Client: The target is a DUF5615 domain-containing protein from Cyanophyceae: MAETGMLSRSDEEQLIWAFANQRVIYSFNTRDFYRIHTNWLERGNSHAGIILGQQNYSVGEQMRRLLSLISAKSAEEMQNQIEFLSAWNEE

The starting design is an 87-residue minibinder: QPDLAEAKLKVKAEGSQSIHILPEYDPEEEDEEENERRFLEQAREARIIARLFVDGFGGTAETRDDGSVLLDRTVTPEAAIAAYLAL

Structure prediction before any mutation:
């Protein structure tokens, strides 16, 4: 069974933790994180950034696109932003 | 101008590339077997990404007991630029 303390937390709790620790979330759960992102910005809440992947990407493709993104964007630029890996080419 | 200015664009300030990879687990998912399968697959992929990040980019990675992975590039700009220029 997966560790339940962290994974039983809502995606909102994960974003709160990530913001407090200056971390960008990388997840495949586009629907939930997009909804949370929209709701939070409407309410004036902040997050440290969200990267949305696609499960059909190979691990190598995920890594290459992640590198392109983090080479192009700072933590400050990622604050309150959603980035889709599909928008980031391997180069 | 591939020098320090370009290197700074590719190696951001401390904290700028700290990533938390979250394998998906949906507590409301009715198909618990599929939920666990998806989670384990993503956790496995996250560990492979961690290895590639450390080996190819010189960062650090921590695999946590909950299956998530922390990726860090918390180096000084000078150290990060030096690592980039060594590529």
């Amino acid at each position: 069974m997966a560790e339940t303390g962290m994974l039983s937390r809502s995606d909102e709790e994960q974003l709160i933790w990530a913001f407090a620790n200056q971390r960008v979330i990388y997840s495949f759960n586009t629907r939930d994180f997009y909804r949370i992102h929209t709701n939070w910005l409407e309410r004036g809440n902040s997050h440290a950034g969200i990267i949305l992947g696609q499960q059909n990407y190979s691990v190598g493709e995920q890594m290459r696109r992640l590198l392109s993104l983090i080479s192009a964007k700072s933590a400050e630029e990622m604050q309150n932003q959603i980035e889709f890996l599909s928008a980031w080419n391997e180069e | 101008q591939p020098d320090l200015a370009e290197a700074k664009l590719k190696v951001k300030a401390e904290g700028s590339q700290s990533i938390h990879i979250l394998p998906e687990y949906d507590p409301e998912e009715e198909d618990e077997e599929e939920n666990e399968r998806r989670f384990l697959e993503q956790a496995r992929e996250a560990r492979i990404i961690a290895r590639l990040f450390v080996d190819g980019f010189g960062g650090t990675a921590e695999t946590r007991d909950d299956g998530s992975v922390l990726l860090d590039r918390t180096v000084t700009p000078e150290a990060a630029i030096a690592a980039y220029l060594a590529l």

How does it sit?

Consultant: All structures and binding effects here are computed, not measured. The binder's first strand pairs with target Val24 and Tyr26 through the backbones of Ser18, His20 and Leu22. Its second helix lays Ile48, Ile49, Leu52, Phe53 and Phe57 along target Val59, Gln62, Met63 and Leu67. On its third strand, Asp72 forms a salt bridge with target Arg23.

Client: Taking that as the first round's parent, where does Arg73Ile land?

Consultant: Above it in predicted binding, so it becomes the parent. Either side chain on the third strand only grazes target Ile70, but binder Phe53 gains contact with target Leu66 and Ile70, and binder Ile19 gains a backbone hydrogen bond to target Arg23. Removing a charge may help this hydrophobic patch settle.

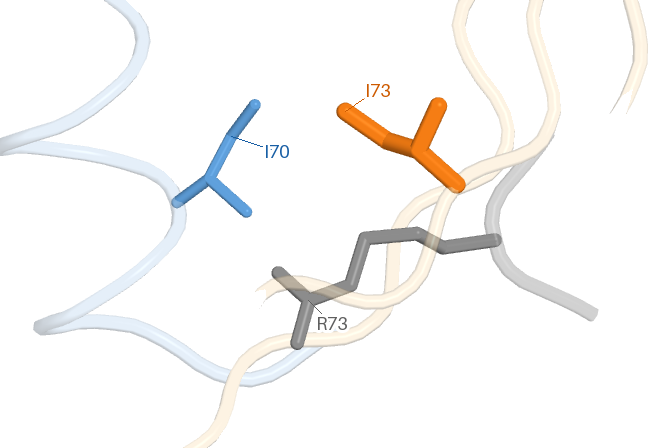
Arg73Ile beside target Ile70, with the old side chain gray, the new one orange and target residues blue. Here and below, any dashes link polar atoms that lie close in one sampled model; a bond that most other predictions lack is treated as absent in the text.

Client: Does Lys10Arg + Tyr25Phe cost us any binding?

Consultant: No, predicted binding holds, and the parent stays. In the first helix, Arg10 reaches target Glu90, where lysine had no steady partner. Loop position 25 only skims the target with either ring.

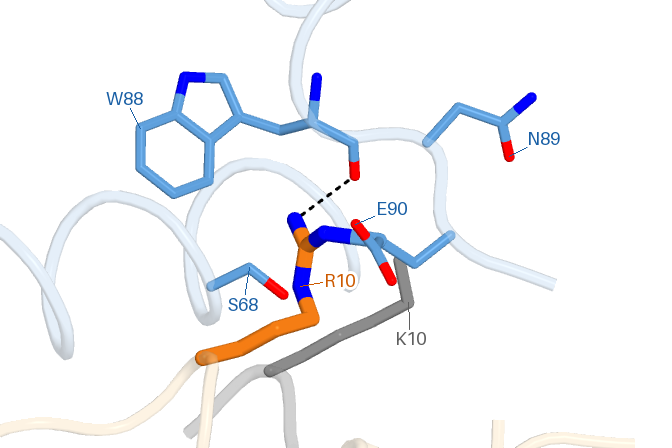
Lys10Arg with target Ser68, Trp88, Asn89 and Glu90.

Client: Is binding gained or reduced with Ile19Glu + Arg38Ala?

Consultant: Greatly reduced, by prediction, and the variant cannot be placed reliably. In the parent, Ile19 on the first strand touches target Ile70, and Arg38 on the second helix touches target Gln55. Burying a charge at 19 is a plausible cause, though neither mutation is tested alone.

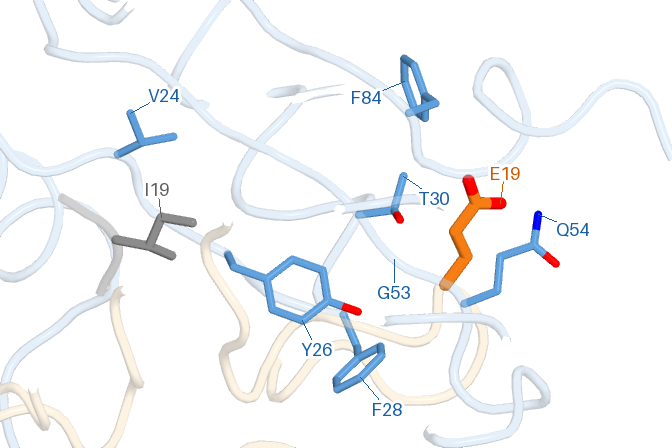
Ile19Glu laid onto the parent's pose, with target Val24, Tyr26 and Phe28.

Client: What's the verdict on Glu24Asn?

Consultant: Indifferent, with no real change predicted. Both loop residues rest against target Asn29, so that contact seems not to need a charge.

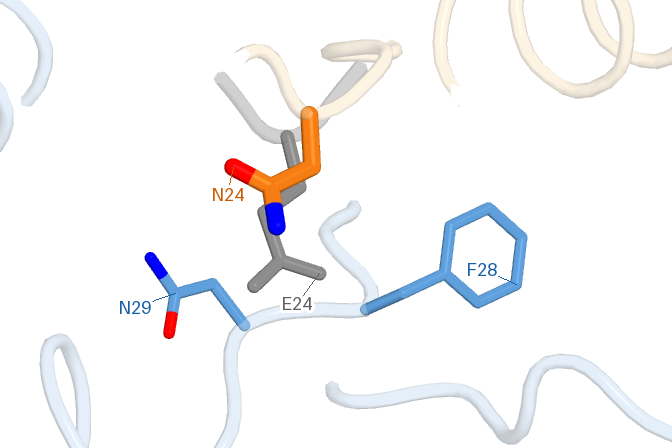
Glu24Asn with target Phe28 and Asn29.

Client: Does binding rise after Leu87Phe?

Consultant: No, it is predicted to stay flat. The binder's terminal leucine touches target Met63 and Arg64, and the larger ring keeps only the latter.

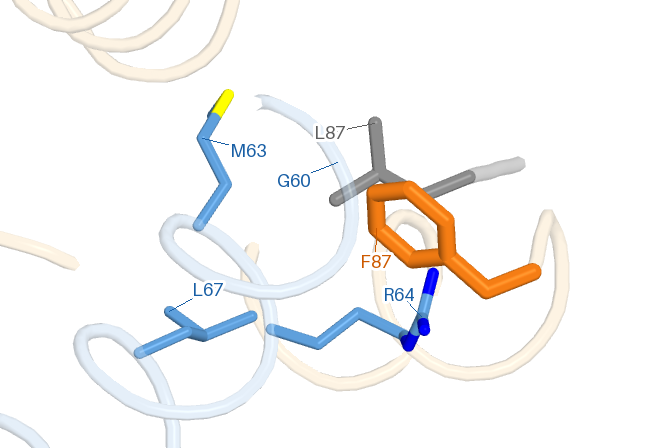
Leu87Phe with target Met63, Arg64 and Leu67.

Client: How does the binder's Arg64Lys affect affinity?

Consultant: There is no discernible computed effect. Arginine on the second strand leans on target Trp17, while lysine finds no steady partner, suggesting a dispensable contact.

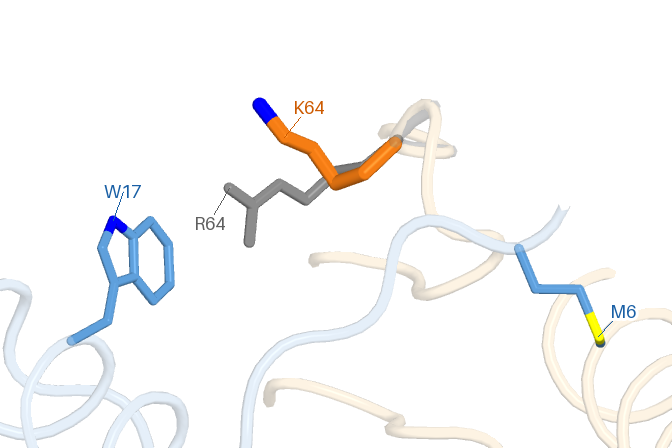
Arg64Lys with target Met6 and Trp17.

Client: Where does His20Tyr + Glu36Tyr land relative to the parent?

Consultant: On par, as modelled. Tyr20 keeps histidine's strand pairing and its contacts with target Trp17, Arg23 and Ile25, adding a hydrogen bond to target Gln14. On the second helix, Tyr36 newly reaches target Met6. The extra contacts bring no evident benefit.

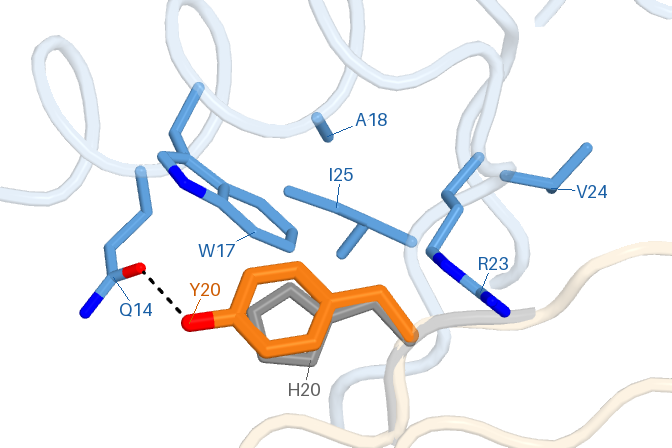
His20Tyr with target Gln14, Trp17, Arg23 and Ile25.

Client: Does Ile21Glu + Ala83Ile cost us anything?

Consultant: Yes, a large loss of binding is predicted, with no dependable bound arrangement. The parent's Ile21 lies against target Tyr26 within the strand pairing, where a carboxylate would probably be poorly solvated. Ala83, on the third helix, just brushes target Leu67, and added bulk there could also contribute.

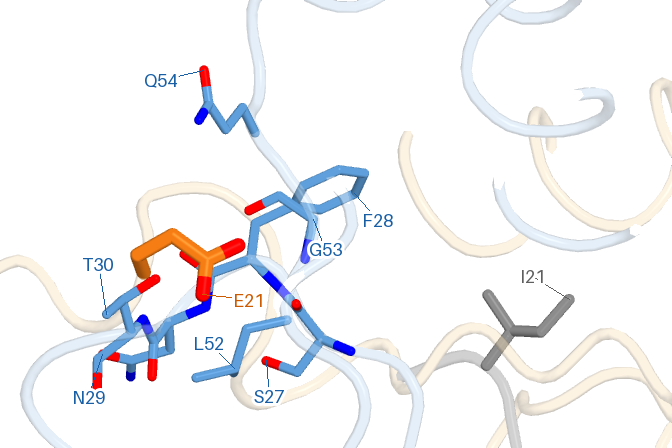
Ile21Glu laid onto the parent's pose, with target Ser27, Phe28 and Leu52.

Client: Is binding gained or reduced with Ala13His + Glu45Val?

Consultant: Neither, according to the prediction. Loop position 13 still only grazes target Ser71. On the second helix, valine gives up glutamate's hydrogen bond to target Gln62 and most of its contact with target Val59, so these appear nonessential.

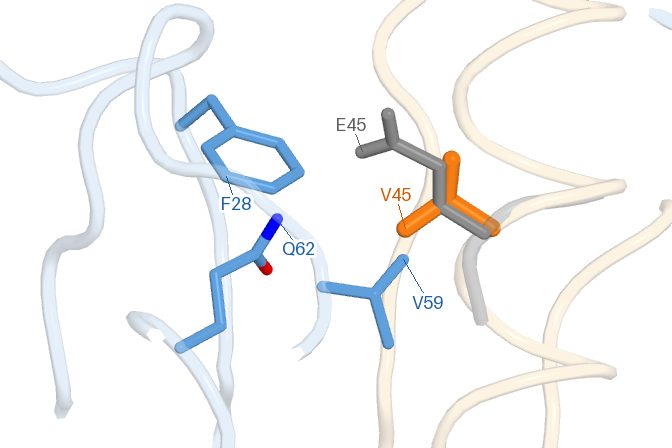
Glu45Val with target Phe28, Val59 and Gln62.

Client: What's the verdict on Lys10His?

Consultant: No real change in expected binding. Neither side chain holds a steady target contact from this spot on the first helix.

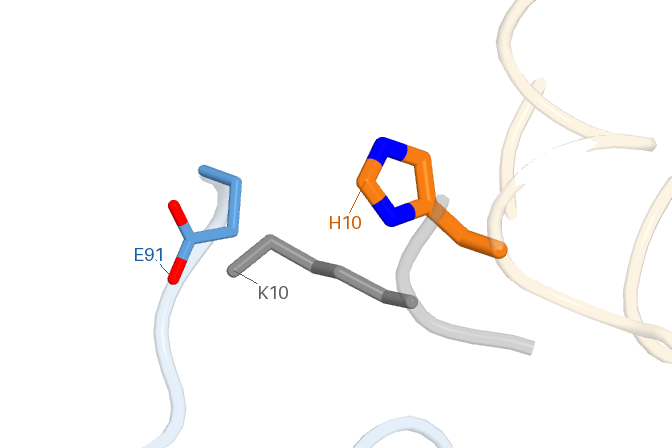
Lys10His with target Glu91, the parent laid onto the variant's pose.

Client: Does binding rise after Glu36Met + Asp72Pro?

Consultant: No, predicted binding falls sharply. Position 36 has no steady partner either way, while Pro72 loses the salt bridge to target Arg23. Binder Ile19 also loses its bond to that arginine, and binder Phe53 leaves target Leu66. New polar contacts from binder Ser18 and Asp66 fail to compensate. Proline lacks a backbone NH and may distort the third strand, though its effect isn't isolated.

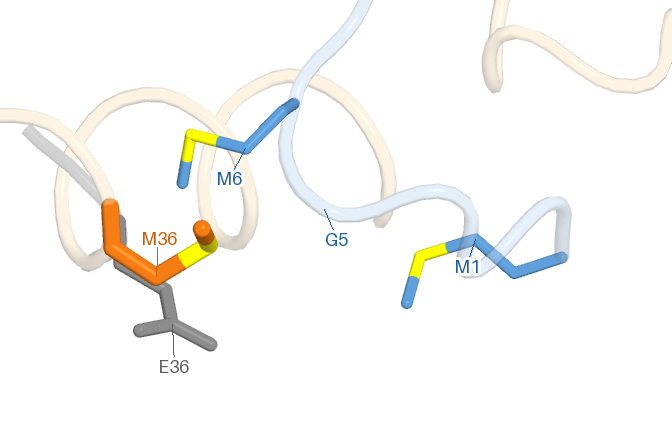
Glu36Met with target Met1, Gly5 and Met6.

Client: What does Glu45Leu do to affinity?

Consultant: Nothing discernible in the prediction. Leucine trades glutamate's contacts with target Val59 and Gln62 for target Phe28 and Gln55, again suggesting that this position accepts nonpolar residues.

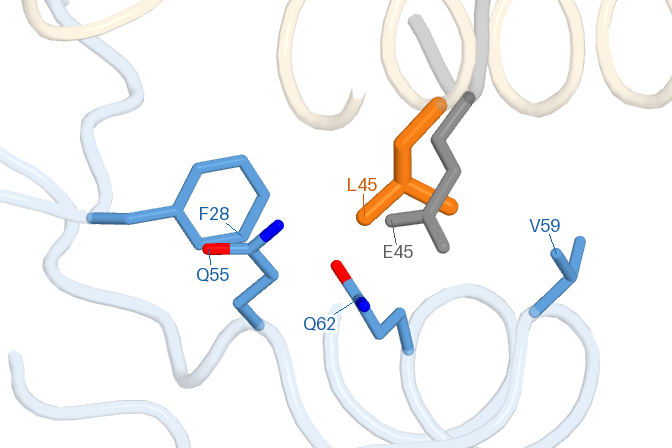
Glu45Leu with target Phe28, Gln55, Val59 and Gln62.

Client: Where does His20Val + Leu87Ala land?

Consultant: Level with the parent in modelled binding. Valine suits a strand and preserves the backbone pairing and the contacts with target Trp17, Arg23 and Ile25. Ala87 leaves target Met63 and scarcely reaches target Arg64.

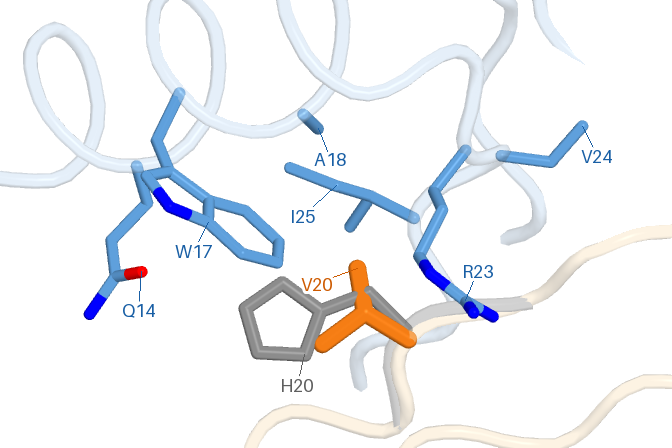
His20Val with target Trp17, Arg23, Val24 and Ile25.

Client: Does Leu87Ala alone cost anything?

Consultant: No cost is predicted. The terminus loses its steady contacts, while binder Phe57 picks up target Met63, perhaps compensating.

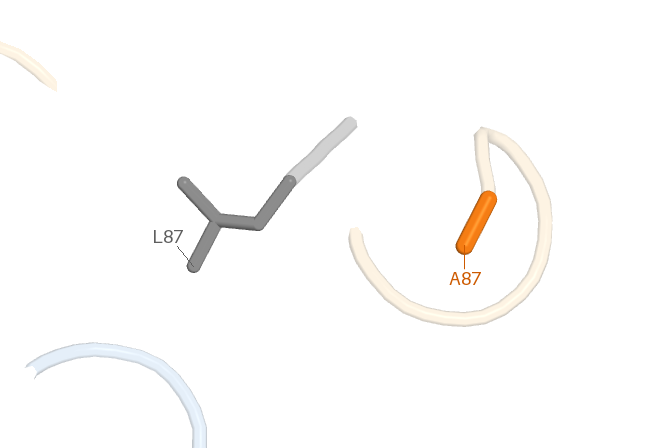
Leu87Ala, the parent laid onto the variant's pose, with no target residue near enough to draw.

Client: Is binding gained or reduced with Ile49Arg?

Consultant: Reduced, as computed. Arginine keeps isoleucine's contact with target Gln62, adds a hydrogen bond to it and reaches target Val59. However, binder Glu45 loses both of those partners, and binder Ile48 loses target Val59. Those contacts may not be the cause, since Glu45 is replaceable; a long, charged side chain may simply fit poorly between the helices.

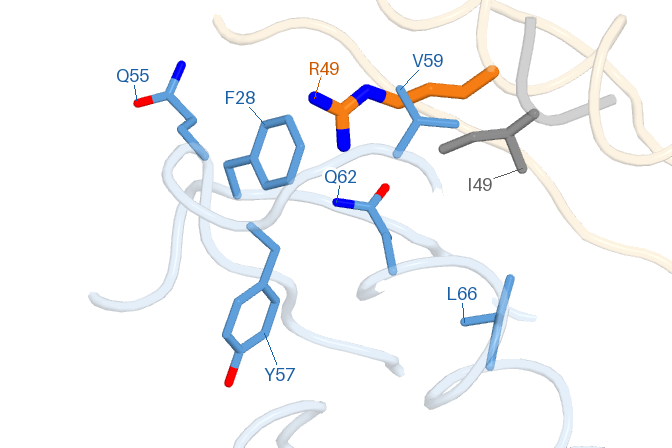
Ile49Arg with target Val59, Gln62 and Leu66.

Client: What's the verdict on Ser16Arg + Asp65Lys?

Consultant: Favorable, with much stronger predicted binding, and this becomes the parent. Direct contacts don't explain it: position 16 on the first strand still only brushes target Ala75, and loop position 65 has no steady partner before or after. Elsewhere, binder Ala13 settles against target Ala72, Lys73 and Ser74, while binder Ile19 loses its bond to target Arg23 and binder Ile48 leaves target Val59. A shifted loop or the added positive charge may help, but neither mutation can be credited alone.

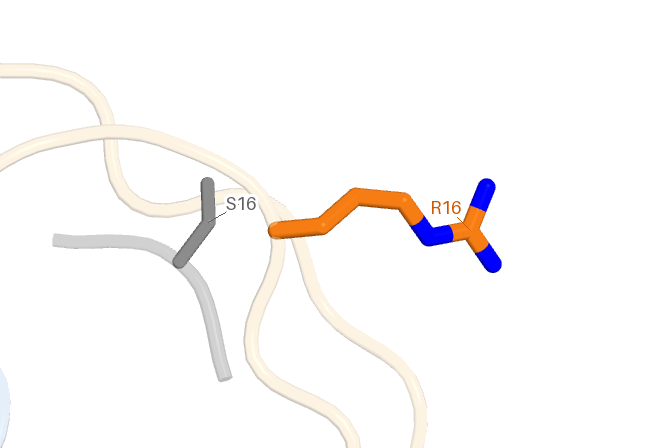
Ser16Arg, with no target residue near enough to draw.

Client: Does binding rise after Tyr25Met on this new parent?

Consultant: No, it stays flat in the prediction. Methionine drops the ring's contact with target Leu7. Binder Glu24 exchanges a hydrogen bond to target Gln55 for bonds to target Ser27 and Asn29, but nears the like-charged target Asp11, so the changes may cancel.

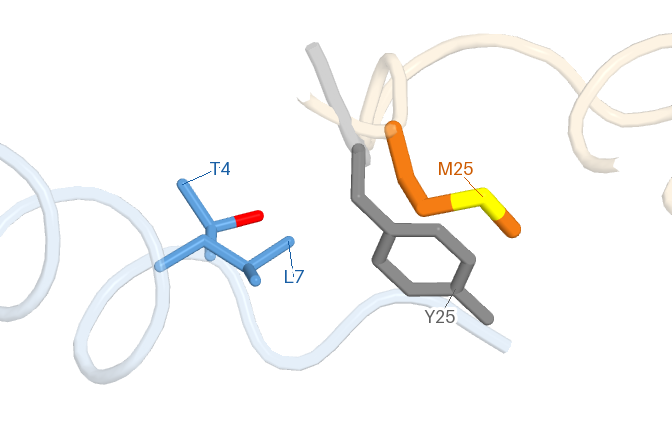
Tyr25Met with target Thr4 and Leu7.

Client: How does Leu87Trp affect affinity?

Consultant: Computed affinity is about the same. Leucine in this parent touches target Arg64 and Leu67, whereas tryptophan covers target Met63 and Leu67. Size seems to matter little at this terminus.

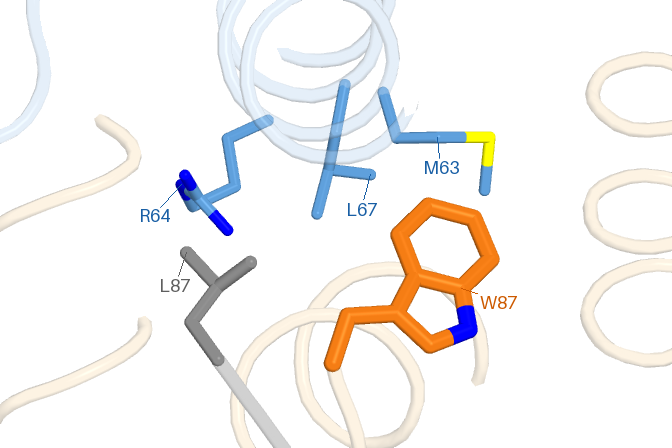
Leu87Trp with target Met63, Arg64 and Leu67.

Client: Where does Arg38Gln + Arg64Met land?

Consultant: On par in predicted binding. Gln38 loosens the contact with target Gln55, and Met64 removes a positive charge near target Arg9 without finding a partner. Binder Glu24 rearranges as it does with Tyr25Met, and binder Leu22 leaves target Ile25. Neither binder arginine appears essential.

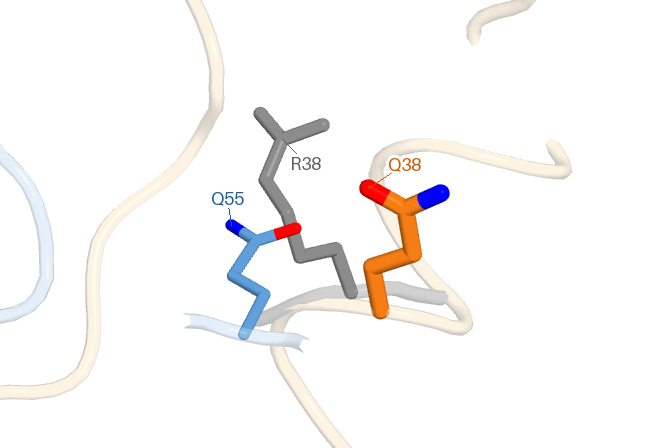
Arg38Gln with target Gln55.

Client: Which design comes out best overall?

Consultant: The one carrying Ser16Arg + Asp65Lys + Arg73Ile, predicted to bind far better than the start, with a confidently modelled interface: QPDLAEAKLKVKAEGRQSIHILPEYDPEEEDEEENERRFLEQAREARIIARLFVDGFGGTAETRKDGSVLLDITVTPEAAIAAYLAL

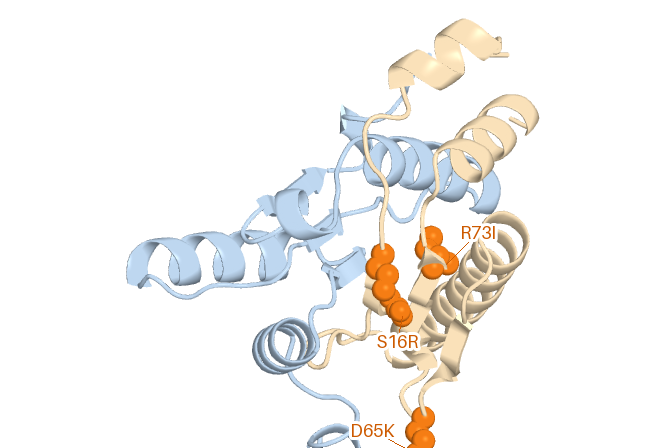
The final complex, target pale blue and binder pale orange, with Ser16Arg, Asp65Lys and Arg73Ile as orange spheres.

Client: So what does this target want from a binder?

Consultant: The predictions favor a strand whose backbone at 18, 20 and 22 pairs with target Val24 and Tyr26, with hydrophobic Ile19 and Ile21 between. Alongside it, nonpolar Ile49, Leu52, Phe53 and Phe57 cover target Met63, Leu66, Leu67 and Ile70. They also favor binder Asp72 facing target Arg23, isoleucine over arginine at binder position 73, and binder Arg16 together with Lys65.

Binder position 20 accepts histidine, tyrosine or valine, and 10, 24, 25, 45, 64 and 87 tolerate the substitutions tried without predicted gain. The predictions argue against arginine at 49 and, less certainly because those mutations come paired with others, against glutamate at 19 or 21 and proline at 72.